The site on this target, a DUF3331 domain-containing protein from Caballeronia, poses a problem of mixed chemistry. Across its strands and loops, acidic and basic side chains lie among hydrophobic ones, so a binder must cover the nonpolar surface while replacing the water it strips from polar groups. The binder here is a 65-residue minibinder. All structures and outcomes below are predictions from a model, and none has been checked by experiment.

Target sequence: MGPAANGHVSITIRERLTSRTASVSWSDSQLGCFAEQVWSLGRARVEDVCSISGEHIARGDPVFRPRKMRPPAINERSVIAAHHVLDAPLAE

Starting binder: QLNIKEKIDEFLDYLRNFALKLDGKKAKLTIDRIEMEYDDDGLIIFSVYATDENGFPYFAQLVFR

Here is the predicted structure of the unmutated complex.
């Protein structure tokens, strides 16, 4: 069984970089691979769904999202609930 | 002392190993672009854009403190 064509993404929290940033691995077998990408802590601007767990994210909830890039990252709209990162220890 | 060339070489090795794990073969990666930025949190970030011989895109951000 293969992954879903447009909804299956592999995400791994590599390490926390600072109190507000983390290194995240994000890949989609058809779209591309971010082996290490900086994600930043923020607040959800709209209702969304966590890319790791599928849990509901309410507007204003703490989330991590890819740091803004130029050109925009193919996963720029991806979010994860912040607890997936904040519950991990800071990297030394 | 920051040695950017040394860090980029380490990063290229990392990407090749990652591609090997992902695809099961050695990929020939061409670096298309490297950009540097200074983060408000005091991080120096190098964004490396690469493509393998099949056109599959690889990206990674190298972070320095």
């Amino acid at each position: 069984m293969g992954p879903a064509a447009n909804g299956h993404v592999s995400i791994t929290i590599r390490e926390r970089l600072t109190s507000r940033t983390a290194s995240v691995s994000w890949s989609d077998s058809q779209l591309g691979c971010f082996a290490e990408q900086v994600w930043s802590l923020g607040r959800a601007r709209v209702e969304d769904v966590c890319s790791i767990s599928g849990e509901h994210i309410a507007r204003g909830d703490p989330v991590f999202r890819p740091r803004k890039m130029r050109p925009p990252a193919i996963n720029e709209r991806s979010v994860i609930a912040a607890h997936h990162v904040l519950d991990a220890p800071l990297a030394e | 002392q920051l040695n950017i060339k040394e860090k980029i070489d380490e990063f290229l090795d990392y990407l090749r190993n990652f591609a090997l794990k992902l695809d099961g073969k050695k990929a020939k990666l061409t670096i298309d672009r490297i950009e540097m930025e200074y983060d408000d949190d005091g991080l120096i970030i190098f964004s490396v854009y690469a493509t393998d011989e099949n056109g599959f895109p690889y990206f990674a951000q190298l972070v320095f403190r």

The starting binder has no reliably modelled position on the target. It serves as the first running best, and each design is made from, and compared with, the running best of the moment.

The binder substitutions R33E/E37K leave predicted binding about the same. They reverse two charges on the first strand while preserving the net charge. The model cannot place the binder with confidence before or after, so there are no contacts to interpret, and the starting sequence stays.

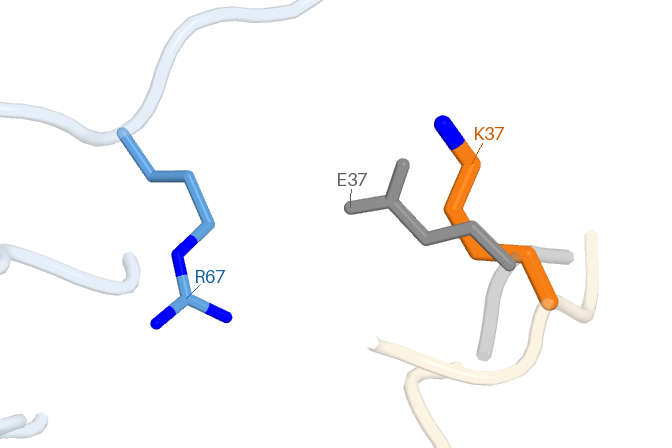
Binder E37K beside target R67, with the old side chain gray, the new one orange and the target's residues blue. These views use one predicted model apiece and draw its polar contacts as dashes; the text follows the consensus of the predictions, so the two can differ.

With E37V/F56E, the design is predicted to bind worse. It trades an acid on the first strand for a small branched hydrophobe, and an aromatic ring on the third strand for an acid. The docking remains uncertain, so contacts cannot say which change is responsible, and both are dropped.

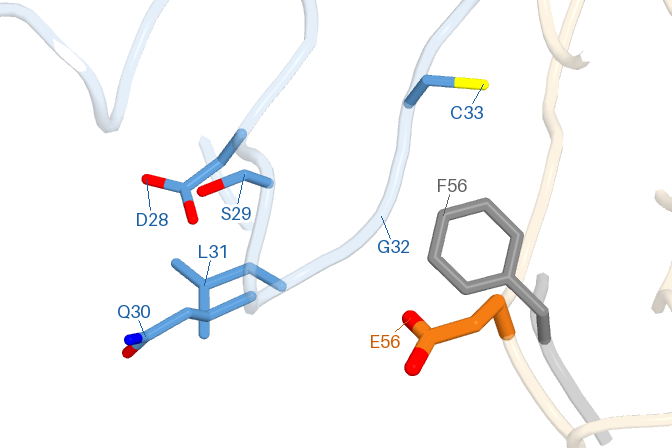
Binder F56E with the target stretch from D28 to C33.

D41Q/R65N makes no real difference to predicted binding. Two charged loop residues of the binder become neutral amides, but still no dependable interface emerges. The running best is unchanged.

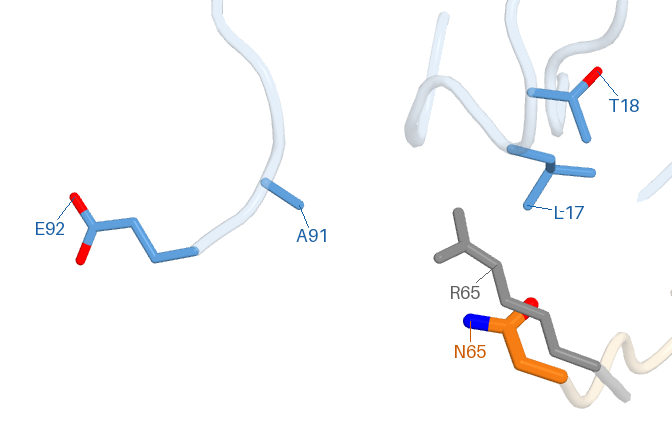
Binder R65N near target L17, T18, A91 and E92.

The design carrying E35Y/A60L is predicted to bind better, and the binder now settles into a defined position. Its Y35, on the first strand, hydrogen bonds to the backbone of target R70, while its L60, on the third, rests against target A35 and E36. Leucine reaches further than alanine and plausibly covers the methyl group of A35 and the nonpolar stem of E36. The gain belongs to the pair, which becomes the running best.

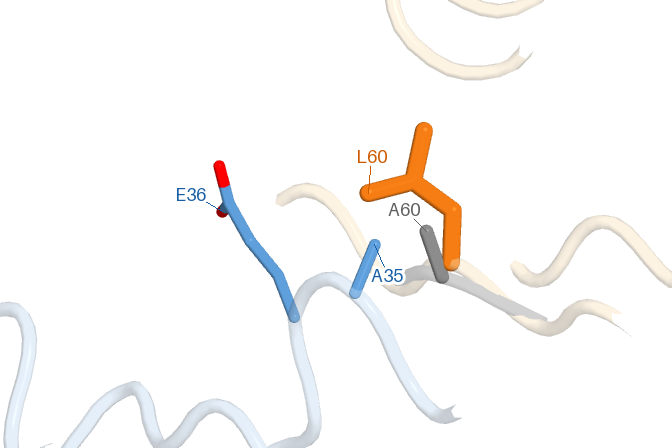
Binder A60L with target A35 and E36.

L60F/L62F is predicted to bind worse. On the binder's third strand, L60 lay against target A35 and E36, and L62 only grazed E36. With both enlarged to phenylalanine, the placement becomes uncertain again. Rigid rings may crowd the interface or the binder's own core, though either substitution could be the cause. The leucines stay.

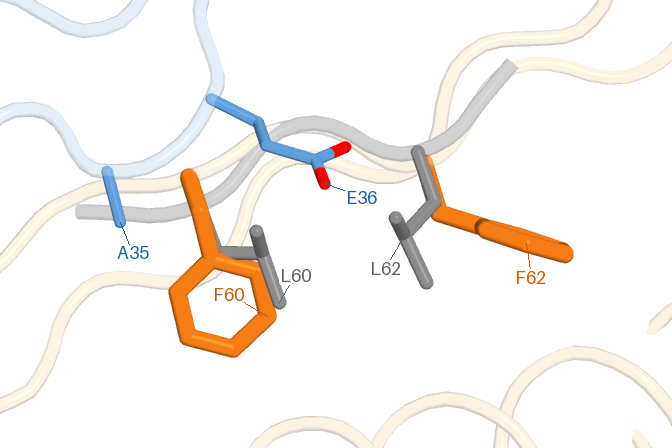
Binder L60F and L62F with target A35 and E36.

Predicted binding holds level with F18Y/Y35L. In the binder's helix, F18 contacts target C33 and A35, and tyrosine retains the C33 contact. Leucine at binder position 35 cannot make the side-chain hydrogen bond to the target R70 backbone and merely brushes that residue. This suggests the bond is dispensable, unless the other substitution compensates. Neither is carried forward.

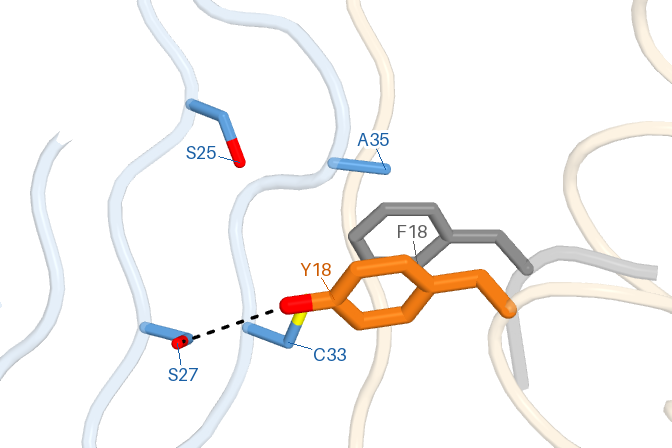
Binder F18Y with target S25, S27, C33 and A35.

Y14F, also in the helix, is predicted to bind worse. Binder Y14 hydrogen bonds to target R14 and E36 and lies against E36. Phenylalanine differs only in lacking the hydroxyl, yet the model no longer finds a trustworthy arrangement. The likely reason is that these charged target residues need a polar partner, which a bare ring cannot supply. Tyrosine is retained.

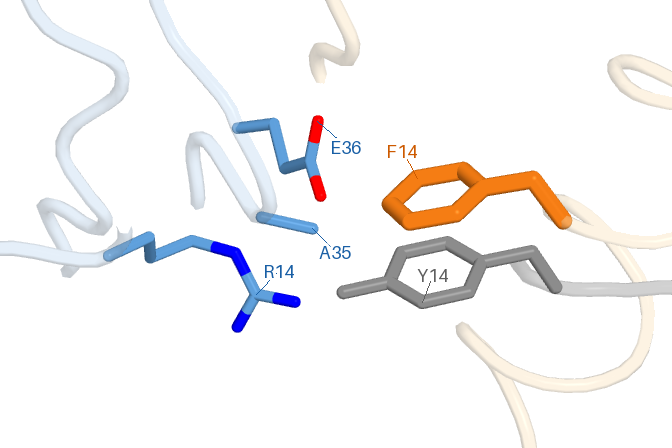
Binder Y14F with target R14, A35 and E36.

For Y49F, on the binder's second strand, the prediction is essentially unchanged. The tyrosine rests on target M69, and phenylalanine keeps that contact and also reaches P71, so the ring appears sufficient here. Elsewhere, binder E37 gains a salt bridge with target R67, while binder Y35 loses its hydrogen bond to the R70 backbone. With no net advantage, the running best stands.

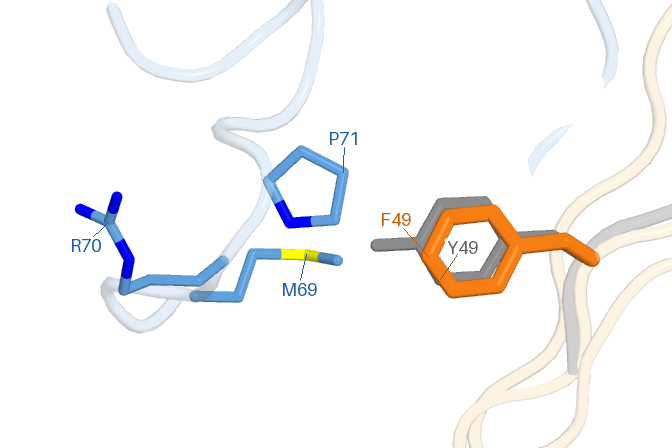
Binder Y49F with target M69, R70 and P71.

The L60K design is predicted to bind worse. Where the binder's leucine sat against target A35 and E36, lysine leaves the complex without a well-defined geometry. A positive charge might seem a good match for E36, but the position probably needs compact hydrophobic packing, and partly burying an amine is costly. L60 remains.

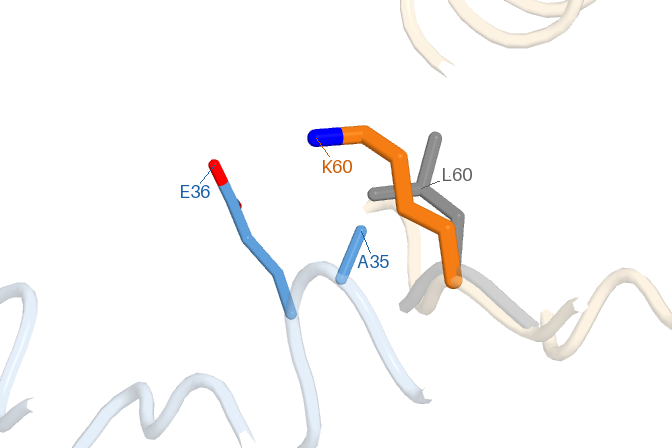
Binder L60K with target A35 and E36.

Y14R is predicted to bind about as well as the running best. The tyrosine's hydrogen bonds give way to a salt bridge with target E36, but the new arginine also comes close to the like charge of target R14, and binder P57 loses contact with target L31. These effects may cancel. Together with Y14F, the result suggests that the position needs a polar group able to engage E36. Tyrosine, which suits both target charges, stays.

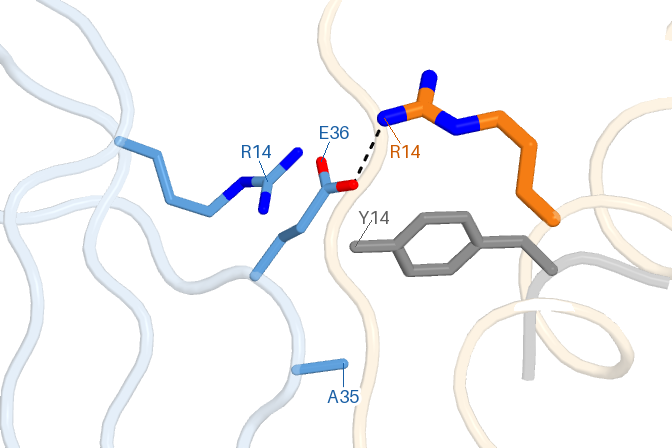
Binder Y14R with target R14, A35 and E36.

With F59G, the binder is predicted to bind far better. F59, on its third strand, makes backbone-to-backbone hydrogen bonds with target C33 and A35 and sets its ring against target F34. Glycine gives up the ring contact and keeps the backbone bonds, and the salt bridge from binder E37 to target R67 appears. That bridge also formed with Y49F without a net gain, so it is unlikely to be the whole explanation. A reasonable inference is that the ring obstructed close pairing of the binder and target strands, outweighing glycine's usual cost to a sheet. This design becomes the running best.

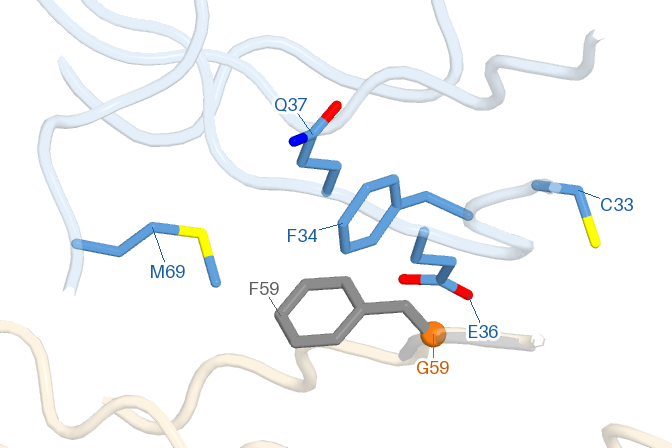
Binder F59G with target C33, F34, E36, Q37 and M69.

E37Q/Q61I is predicted to bind far worse. Binder E37 supplied the salt bridge to target R67. Binder Q61, on the third strand, paired its backbone with target E36, lay along target Q37 and hydrogen bonded to the backbone of target V38. The substitutions remove the charge from one and the side-chain amide from the other, and the binder can no longer be placed reliably. Either loss could matter, and both substitutions are discarded.

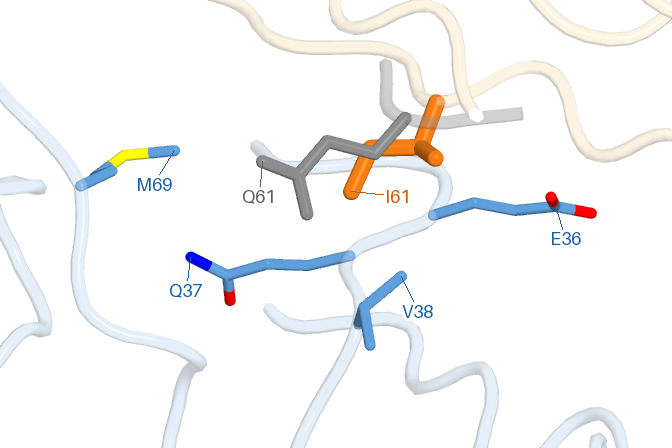
Binder Q61I with target E36, Q37, V38 and M69.

On its own, Q61K is also predicted to bind far worse. The glutamine's contacts with target E36, Q37 and V38 give way to an uncertain docking, which shows that this position is sensitive even with binder E37 intact. Lysine cannot both donate and accept side-chain hydrogen bonds as an amide does, and its charge may be repelled by target R67. Glutamine is kept.

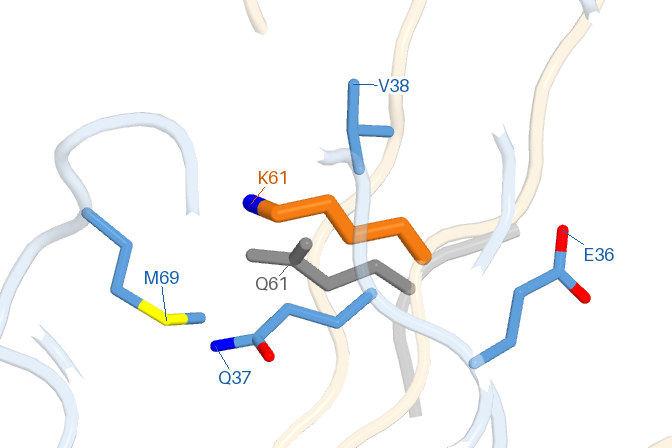
Binder Q61K with target E36, Q37, V38 and M69.

The pair F56W/V63L, both on the binder's third strand, is predicted to bind worse. F56 covers target G32 and C33, whereas tryptophan shifts onto S29, Q30 and L31. Leucine keeps the valine's contact with target L17 and adds V38, but binder I45 loses V38. Binder Y35 meanwhile comes to rest on target R70 and P71. The larger side chains seem to rearrange the packing without improving the fit, and neither is adopted.

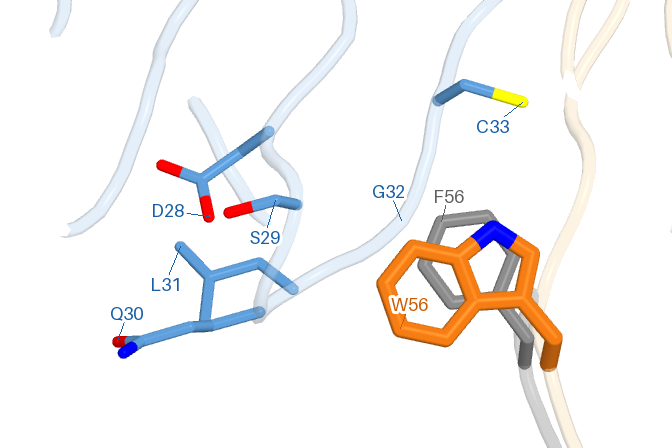
Binder F56W with the target stretch from D28 to C33.

F18L/Y58F gives a design predicted to bind far worse. In the binder's helix, leucine makes no lasting contact with the target, where F18 lay on C33 and A35. On the third strand, phenylalanine touches target C33 just as Y58 did. The contacts therefore point to loss of the ring at position 18, consistent with tyrosine being tolerated there, although a role for the Y58 hydroxyl cannot be excluded. The running best is unchanged.

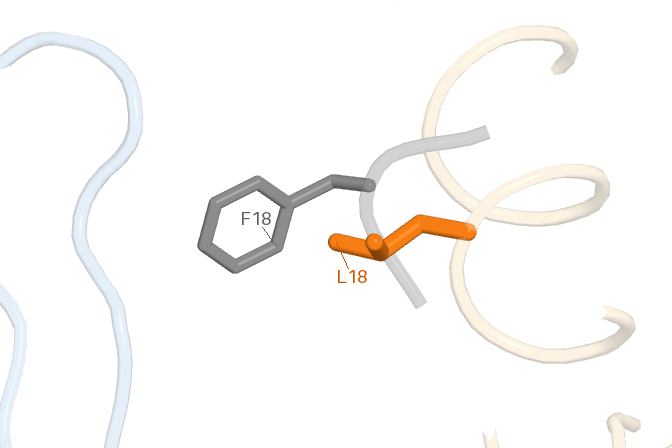
Binder F18L, with the old binder laid onto the new pose and no target residue close enough to be drawn.

Next, L43I/Q61E is predicted to bind worse. On the binder's second strand, isoleucine only skims target T18, against which leucine packed. Glutamate preserves the contacts of binder Q61 and adds a salt bridge with target R67. Binder S47 also gains a hydrogen bond to R67, and binder L60 a contact with target A35. These additions do not explain the decline. The looser T18 contact or the cost of desolvating a carboxylate might, but the two cannot be separated. Both substitutions are left behind.

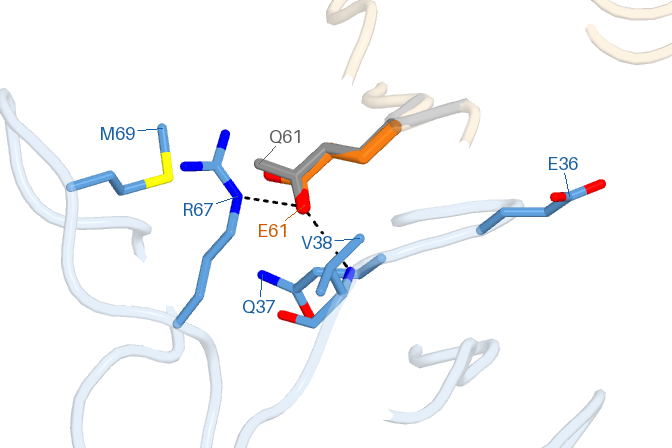
Binder Q61E with target E36, Q37, V38, R67 and M69.

L62I/F64K is predicted to bind better. Binder position 62 has only a glancing contact with target E36 before and after, and loop position 64 has no persistent target contact as either residue, so the interface offers no explanation. The benefit may lie within the binder, since isoleucine favors strands and lysine suits a solvent-facing loop. The pair joins the running best.

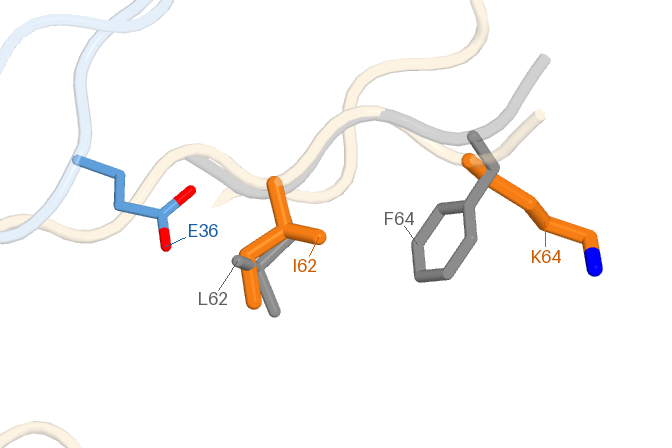
Binder L62I and F64K with target E36.

With D23R/S47N, the design is predicted to bind better. In the binder's helix, arginine just reaches target S29, whereas aspartate had no regular contact. On the second strand, neither serine nor asparagine at position 47 consistently meets the target. So faint a new contact hardly accounts for the gain, which could reflect altered charge or local structure. Both substitutions are carried forward.

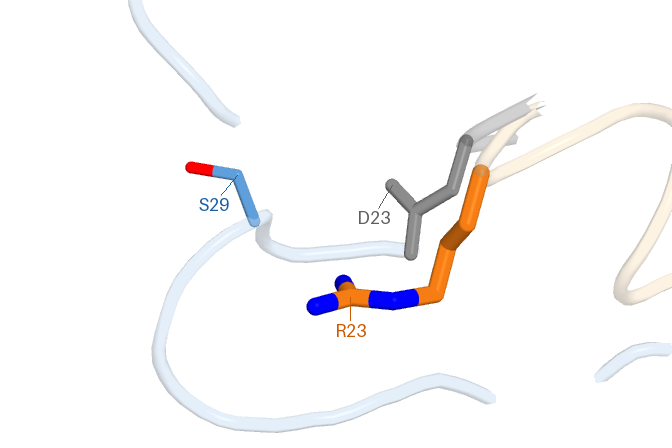
Binder D23R with target S29.

The overall best design thus carries D23R/E35Y/S47N/F59G/A60L/L62I/F64K. It is predicted to bind far better than the starting binder, and its interface is modelled with confidence.

Final binder: QLNIKEKIDEFLDYLRNFALKLRGKKAKLTIDRIYMEYDDDGLIIFNVYATDENGFPYGLQIVKR

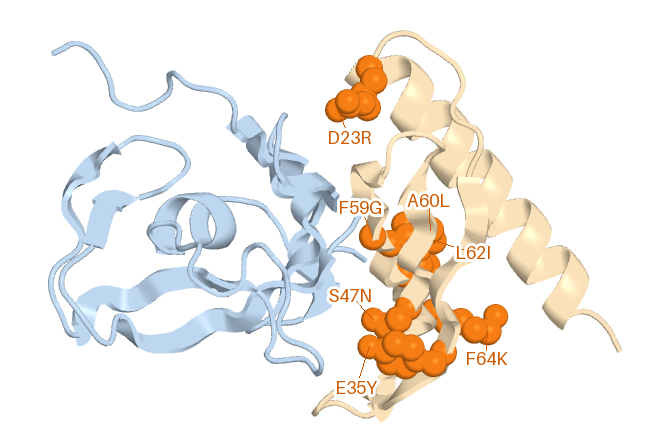
The whole final complex, with the target pale blue, the binder pale orange and the side chains that differ from the start as orange spheres.

For this target, the predictions favor a binder that pairs a strand with the target backbone from C33 to E36, here through binder P57, G59 and Q61. Position 59 does much better as glycine than as phenylalanine. Position 60 favors leucine against target E36, and position 61 the neutral amide of glutamine, which reaches the target V38 backbone.

Around that strand, the predictions favor nonpolar cover of moderate size. Binder F18, L22, F56 and Y58 gather around target C33, with an aromatic ring apparently preferred at 18. The ring of binder Y49 meets target F34 and M69, and binder V63 meets target L17. Binder position 14 needs a polar group for target E36, and tyrosine can also satisfy target R14.

Further polar contacts join binder E37 and Y38 to target R67, binder R33 to the target R70 backbone, binder D41 to target T18, and binder R65 to target E15, though none is tested in isolation. The predictions argue against lysine at binder position 60 or 61 and phenylalanine at 14. Less certainly, because these changes come in pairs, they also disfavor leucine at 18, isoleucine or glutamate at 61, and extra bulk at 56, 60, 62 or 63.